User: The target is sulfiredoxin from the willistoni subgroup: MDTVHSAGIAEIHNVPMSVIKRPIPSILDEKKVLSLIETIKQEETEDEVPPIDLLWITGSSGGNYFFSFGGCHRFEAYKRLNRETIKAKLVRSTLGDLYHYMGSSAPKHLE
The starting nanobody is: QVQLVESGGGLVQAGGSLRLSCAASGITVSTYNMGWYRQAPGKERELVAGIFGKDGIPYYADSVKGRFTISRDNAKNTVYLQMNSLKPEDTAVYYCAAGPRLSTRYTYWGQGTQVTVSS

Predicted complex (target, then binder):
């Protein structure tokens, strides 16, 4: 559930998959990926696929960075279908938030 | 009927600058996801930059961050790509693209404008 009552209320956007960073390797269940592919291919059921969450970080010079840690099966399904964008919920985040996911591997600076 | 018309391409020396324009009709640029893509000979089309949401959130491919700036002028219904510090590898046909905010596809594409960067 997003933070619907805060000034940073997340919005749903179609984000180009090429700008999304997934720095932690995914553990994929092939049956789940194939099932999602079939759901996404059928127009009447595609809307049932929830948006993935993206951590949205604005850098020191105003750059925008998008990190995905959850939704690995959805991401993989869209990737295999060669979709240009993926429906995502942008959650305003900080470098500290990245540290919780990546530990010392997190970037120390984004511009 | 929807049209996206690119302009501003041309020949420029490495290190130079160009500003591309995408004039839109039949859609409102502030309510669509707008993007610039490019395709060099023998390569697949790739994202360069885009702008989405009513606040105009820009995003960029890693290869152009810090050199290119996307912007939009809602009054002129036009999206711009300012390209600075151009390199020969930026040589490509640049396309303007538009898609509804909630679509996983860009529905409308312009004809493209050639950018050639000589070394």
């Amino acid at each position: 559930m997003d933070t619907v009552h805060s000034a940073g209320i997340a919005e749903i956007h179609n984000v180009p998959m090429s700008v999304i960073k997934r720095p932690i390797p995914s553990i994929l269940d092939e049956k789940k990926v194939l099932s999602l592919i079939e759901t996404i291919k059928q127009e009447e059921t595609e809307d049932e696929v929830p948006p993935i969450d993206l951590l949205w970080i604005t850098g020191s010079s105003g750059g925008n960075y998008f990190f995905s840690f959850g939704g690995c099966h959805r991401f993989e399904a869209y990737k295999r279908l060669n979709r240009e964008t993926i429906k995502a919920k942008l959650v305003r985040s900080t470098l500290g938030d990245l540290y919780h996911y990546m530990g010392s591997s997190a970037p120390k600076h984004l511009e | 009927q929807v049209q996206l018309v690119e302009s501003g391409g041309g020949l420029v020396q490495a290190g130079g600058s160009l500003r591309l324009s995408c004039a839109a009709s039949g859609i409102t640029v502030s309510t669509y996801n707008m993007g610039w893509y490019r395709q060099a000979p023998g390569k697949e089309r790739e994202l360069v930059a885009g702008i989405f949401g009513k606040d105009g959130i820009p995003y960029y491919a890693d290869s152009v961050k810090g050199r290119f700036t996307i912007s939009r002028d809602n009054a002129k219904n036009t999206v711009y790509l300012q390209m600075n510090s151009l390199k020969p590898e930026d040589t490509a046909v640049y396309y303007c693209a538009a898609g509804p905010r909630l679509s996983t596809r860009y529905t409308y594409w312009g004809q493209g404008t050639q950018v050639t960067v000589s070394s």

Expert: All structures and binding outcomes here are computed predictions, with no assay behind them.

User: Numbering each chain sequentially, what does I57M/Y59N do in the binder's CDR2?

Expert: The starting nanobody has no reliable placement on the target, so neither residue has known partners. The pair is predicted to impair binding. Placement stays uncertain, leaving no contacts to explain the loss.

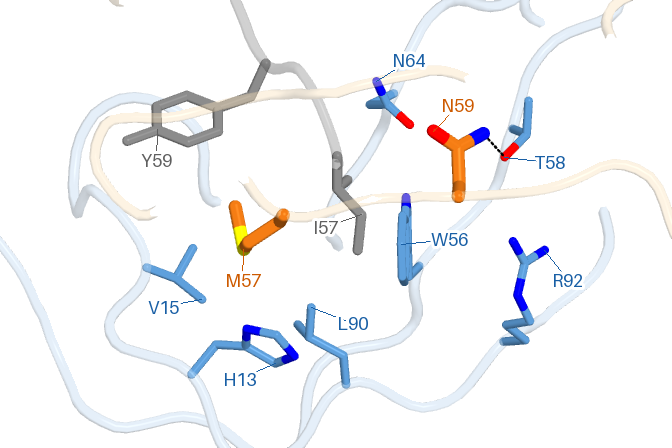
I57M/Y59N near target H13, V15, W56 and N64, with old side chains gray, new ones orange and target residues blue. Each close-up shows one of several predicted models, with close polar atoms joined by dashes; some don't hold up in repeat predictions, and the text doesn't count them.

User: What about N33F/S103G/T104I, spanning CDR1 and CDR3?

Expert: These positions also lack known partners. Predicted affinity falls. The binder still has no settled position, so the cause is unclear.

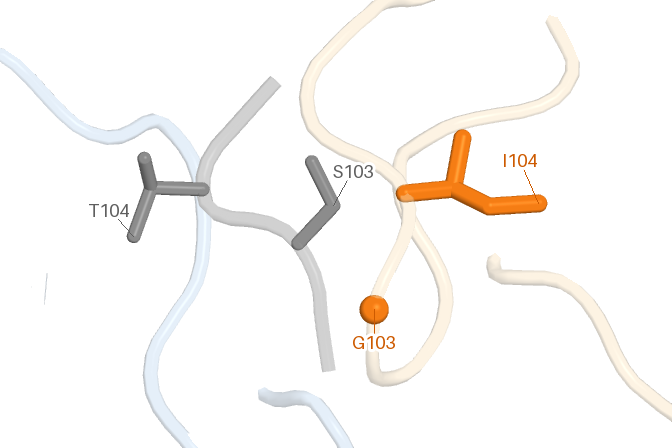
S103G/T104I, with the old binder laid onto the new pose and no target residue close enough to draw.

User: And K54G in CDR2?

Expert: K54 has no assignable contacts either. The modelled interaction gets much stronger, and this design becomes the current lead. The binder now has a defined pose, yet G54 makes no consistent target contact. Glycine may allow a loop turn that seats its neighbors, or the long, charged lysine may have been in the way.

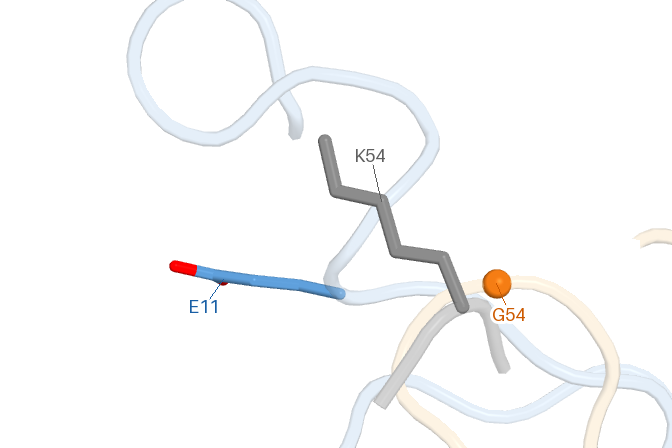
K54G near target E11.

User: How does D55E/P58A/R105K compare with that lead?

Expert: Binder D55 hydrogen-bonds to target H13, the P58 backbone bonds to target N64, and R105 grazes target T85. The result is a large predicted loss. A58 keeps the backbone bond, but E55 trades H13 for a salt bridge with target R92, and K105 lies against target R83. Framework contacts with target E84 and Y65 vanish, though F52 gains partners. Like-charge repulsion and the lost H13 bond may both contribute.

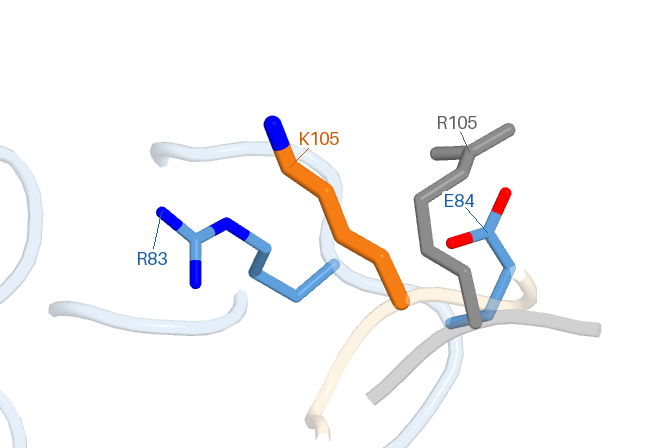
R105K beside target R83 and E84.

User: What happens with F52L/D55A/I57W, all in CDR2?

Expert: Binder F52 rests against target H13 and V15, D55 bonds to H13, and I57 lies against target W56 and N64. Predicted affinity falls sharply. No dependable pose remains, perhaps because several neighboring contacts are disturbed at once.

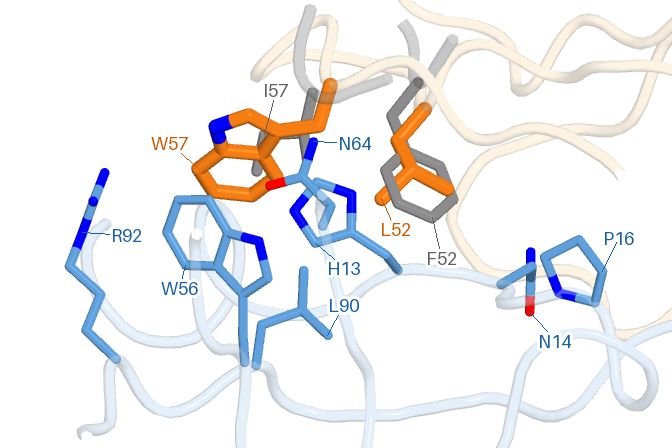
F52L/I57W near target H13, W56, N64 and L90.

User: And Y59N/S103F?

Expert: Binder Y59 leans on target P16, and the S103 backbone hydrogen-bonds to target N14. This design is far inferior by the score. Its placement is unreliable; losing the ring at 59 or adding bulk at 103 could be responsible.

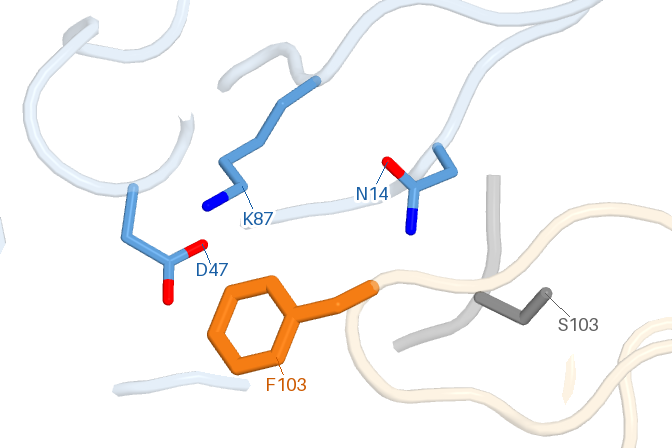
S103F near target N14, D47 and K87, with the variant laid onto the earlier pose.

User: What does F52L/Y59K/S103T do?

Expert: The original residues meet target H13 and V15, P16, and N14, respectively. The modelled interaction gets much weaker. The pose is again uncertain, plausibly because two aromatic rings are removed from one stretch of target surface.

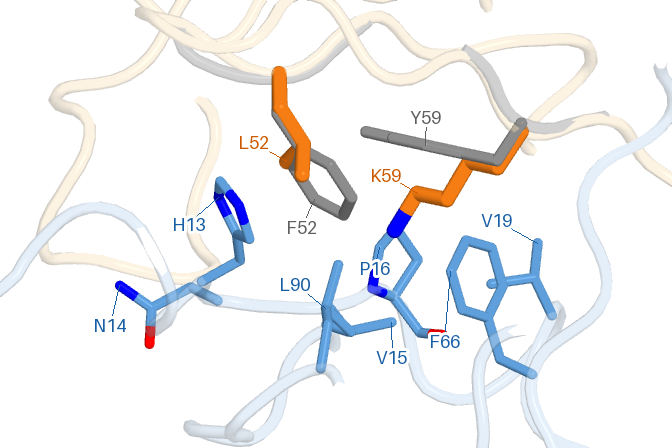
F52L/Y59K near target H13, V15, P16 and F66, with the variant laid onto the earlier pose.

User: What about F52Y alone?

Expert: The phenyl ring sits against target H13 and V15. Adding a hydroxyl is predicted to impair binding severely. The binder loses its defined placement, suggesting that this largely nonpolar site has no room or bonding partner for the extra group.

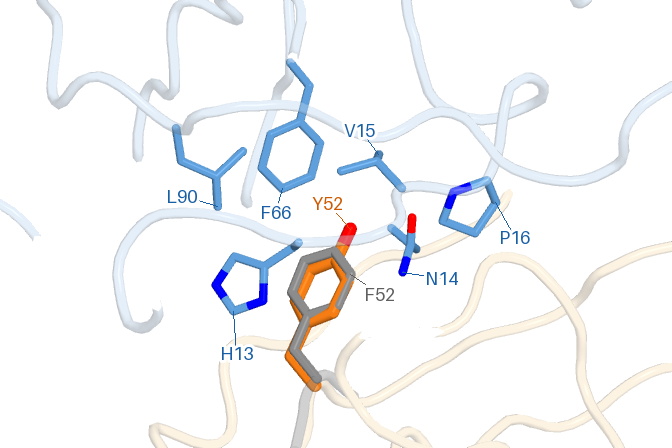
F52Y near target H13, V15, F66 and L90, with the variant laid onto the earlier pose.

User: How does G53N/R101Y fare?

Expert: Binder G53 brushes target H13, while R101 in CDR3 bonds to the target's I12 backbone and, through its own backbone, to N14. Predicted affinity falls. N53 still only brushes H13, and Y101 keeps the N14 bond but loses I12. That loss may matter, although the substitutions cannot be separated.

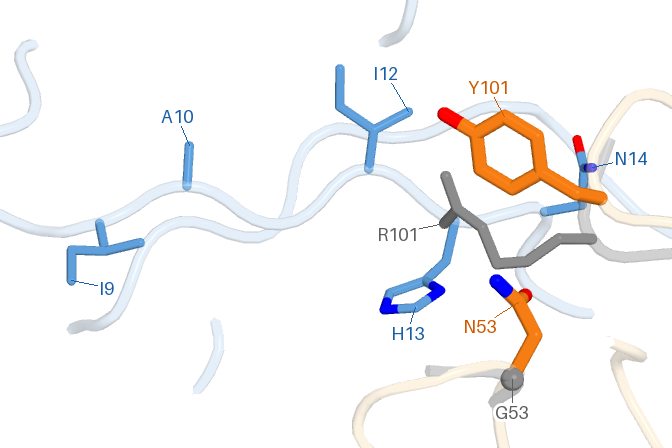
G53N/R101Y near target I12, H13 and N14.

User: And F52L by itself?

Expert: F52 again starts against target H13 and V15. There is a large predicted loss. Leucine retains H13 but not V15, and the binder's D55 bond to H13 and framework contacts with target E84 and Y65 disappear. With F52Y, this suggests the site needs a flat, nonpolar ring. F52L could also account for much of the loss in both earlier designs containing it.

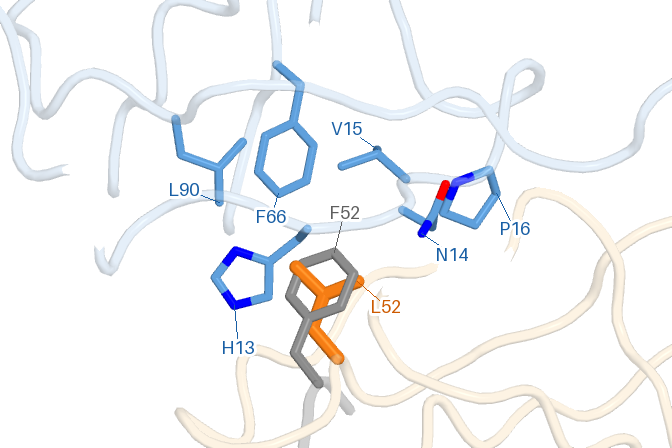
F52L near target H13, V15, F66 and L90.

User: What comes of Y59W/Y106Q?

Expert: Binder Y59 contacts target P16, and Y106 lightly touches target E84. The modelled interaction gets weaker. W59 spreads across target P16, V19 and F66, but Q106 has no stable partner, and binder Y37 and T104 lose their contacts with target E84 and T85. The wider ring contact may not repay those losses.

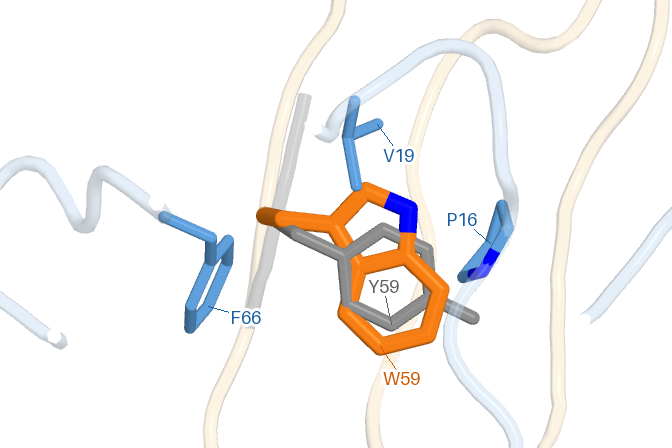
Y59W beside target P16, V19 and F66.

User: What about P58S/T104S?

Expert: The backbones of these binder residues hydrogen-bond to target N64 and T85, respectively. The pair is predicted to improve binding and joins K54G in the current lead. Both serines keep the same bonds, so the contacts do not explain the gain.

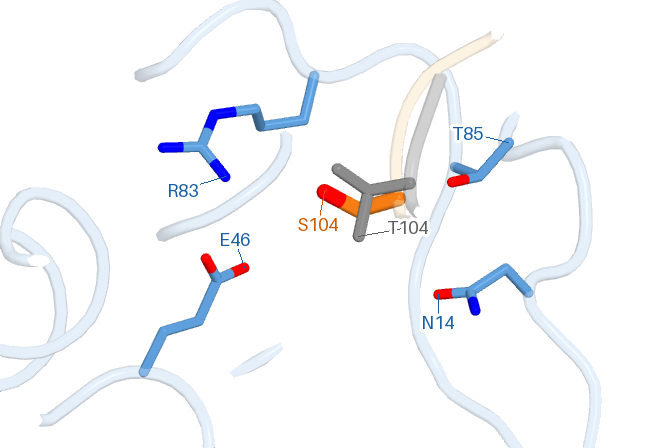
T104S near target N14, E46, R83 and T85.

User: What does I57N do to that lead?

Expert: Binder I57 nestles against target W56 and N64. The design is inferior by the score. Asparagine keeps only W56, and the bonds from binder D55 to target H13 and binder R101 to target N14 are lost, despite gains elsewhere. A branched, nonpolar side chain probably seats the loop better beside the tryptophan.

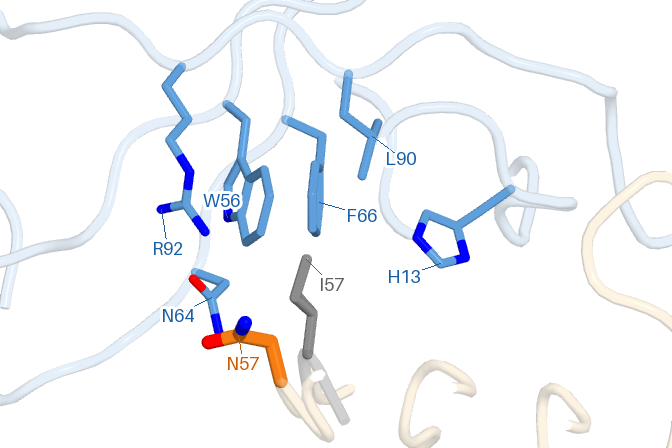
I57N near target W56, N64 and F66.

User: And T31N/N33D/G99H?

Expert: In CDR1, T31 has no regular partner and N33 skims target N14; G99 in CDR3 has no lasting contact. Predicted affinity rises, and all three substitutions enter the current lead. D33 lies against target H13 and hydrogen-bonds to it and to the N14 backbone, while H99 meets target T85 and N31 stays unengaged. Binder F52 also reaches target F66 and L90, and P100 replaces R101 in a backbone bond to N14. These additions plausibly outweigh the losses, including S104's bond to T85, but no substitution can take sole credit.

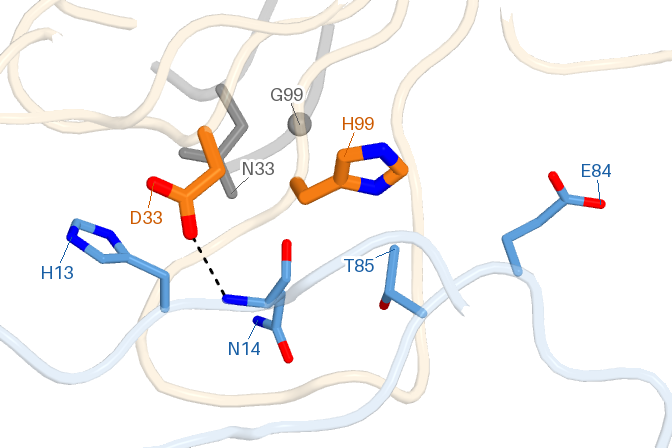
N33D/G99H near target H13, N14, E84 and T85.

User: What happens with S58P/Y106N?

Expert: The binder's S58 backbone bonds to target N64, and Y106 now lies against target E43 and hydrogen-bonds to it. Predicted binding is about unchanged, so the lead stays. Proline keeps the N64 bond, N106 only grazes E43, and binder D55 loses its H13 bond. Those lost contacts seem dispensable here, unless the substitutions offset each other.

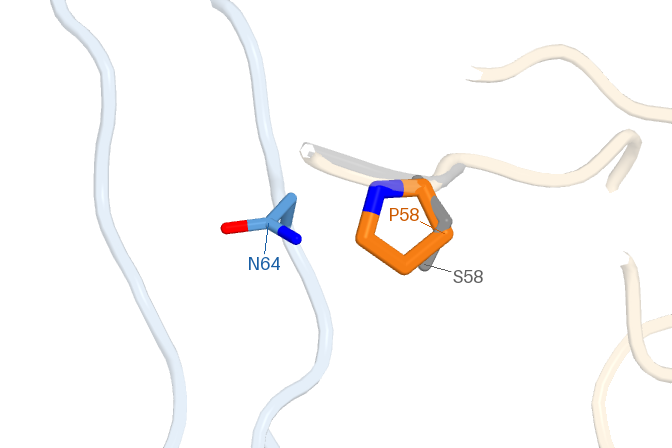
S58P beside target N64.

User: What about P100E in CDR3?

Expert: The P100 backbone hydrogen-bonds to target N14. Predicted affinity holds roughly level, and the substitution is not kept. E100 preserves that bond and binder R101 regains its own, suggesting that the backbone matters more here than the side chain.

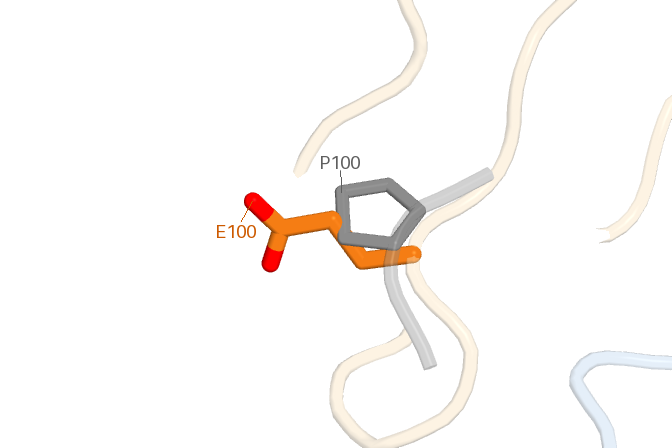
P100E, with no target residue close enough to draw.

User: And G53N/Y59S/S103A?

Expert: Binder G53 is at the edge of target H13, Y59 now covers target P16, V19 and F66, and the S103 backbone bonds to target N14. The result is a predicted loss. N53 gains a bond to H13 as binder D55 loses its own, S59 keeps only V19, and A103 gives up N14 and merely brushes target D47. Reduced nonpolar contact at 59 is a plausible contributor.

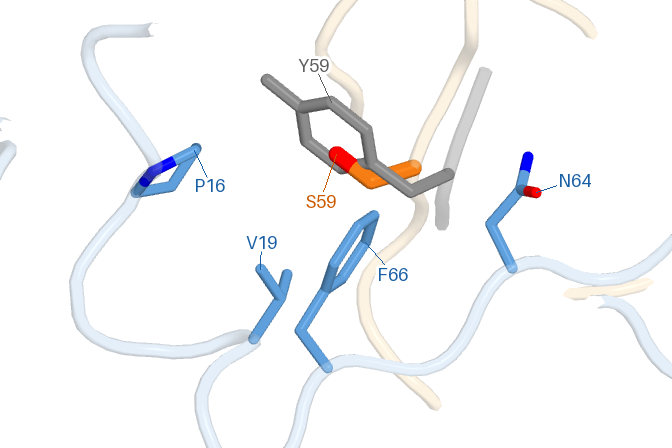
Y59S near target P16, V19, N64 and F66.

User: Which design is best overall?

Expert: It is T31N/N33D/K54G/P58S/G99H/T104S, with a confidently modelled interface and a large predicted gain over the start.
Its sequence is: QVQLVESGGGLVQAGGSLRLSCAASGITVSNYDMGWYRQAPGKERELVAGIFGGDGISYYADSVKGRFTISRDNAKNTVYLQMNSLKPEDTAVYYCAAHPRLSSRYTYWGQGTQVTVSS

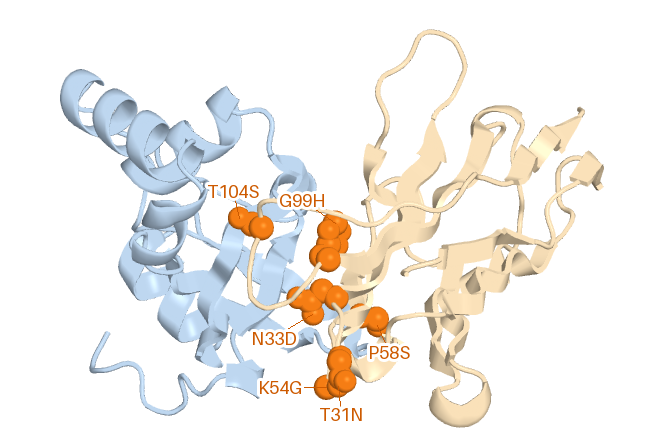
The final complex, with the target pale blue, the binder pale orange and side chains differing from the start as orange spheres.

User: What does this target want from a binder?

Expert: The predictions favor a nonpolar CDR2 face: phenylalanine at 52 against target H13, V15, F66 and L90, isoleucine at 57 against W56 and N64, and tyrosine at 59 over P16, V19 and F66. Glycine at 54 is favored too, probably for loop shape or clearance. Single substitutions support 52, 54 and 57, while the evidence for 59 comes from combinations.

Polar contacts surround that face. Binder D33 and D55 bond to target H13, and the backbones at 58, 100 and 103 bond to target N64 or N14, with position 100 accepting proline or glutamate. Binder H99 meets target T85, and S104, R105 and Y106 engage the acidic E43 and E46. Framework R45 and D62 form salt bridges with target E84 and K21, though neither is varied here.

The predictions argue against leucine or tyrosine at 52, lysine at 54 and asparagine at 57. Less certainly, they also disfavor removing the ring at 59, replacing S103, and putting lysine at 105 beside target R83.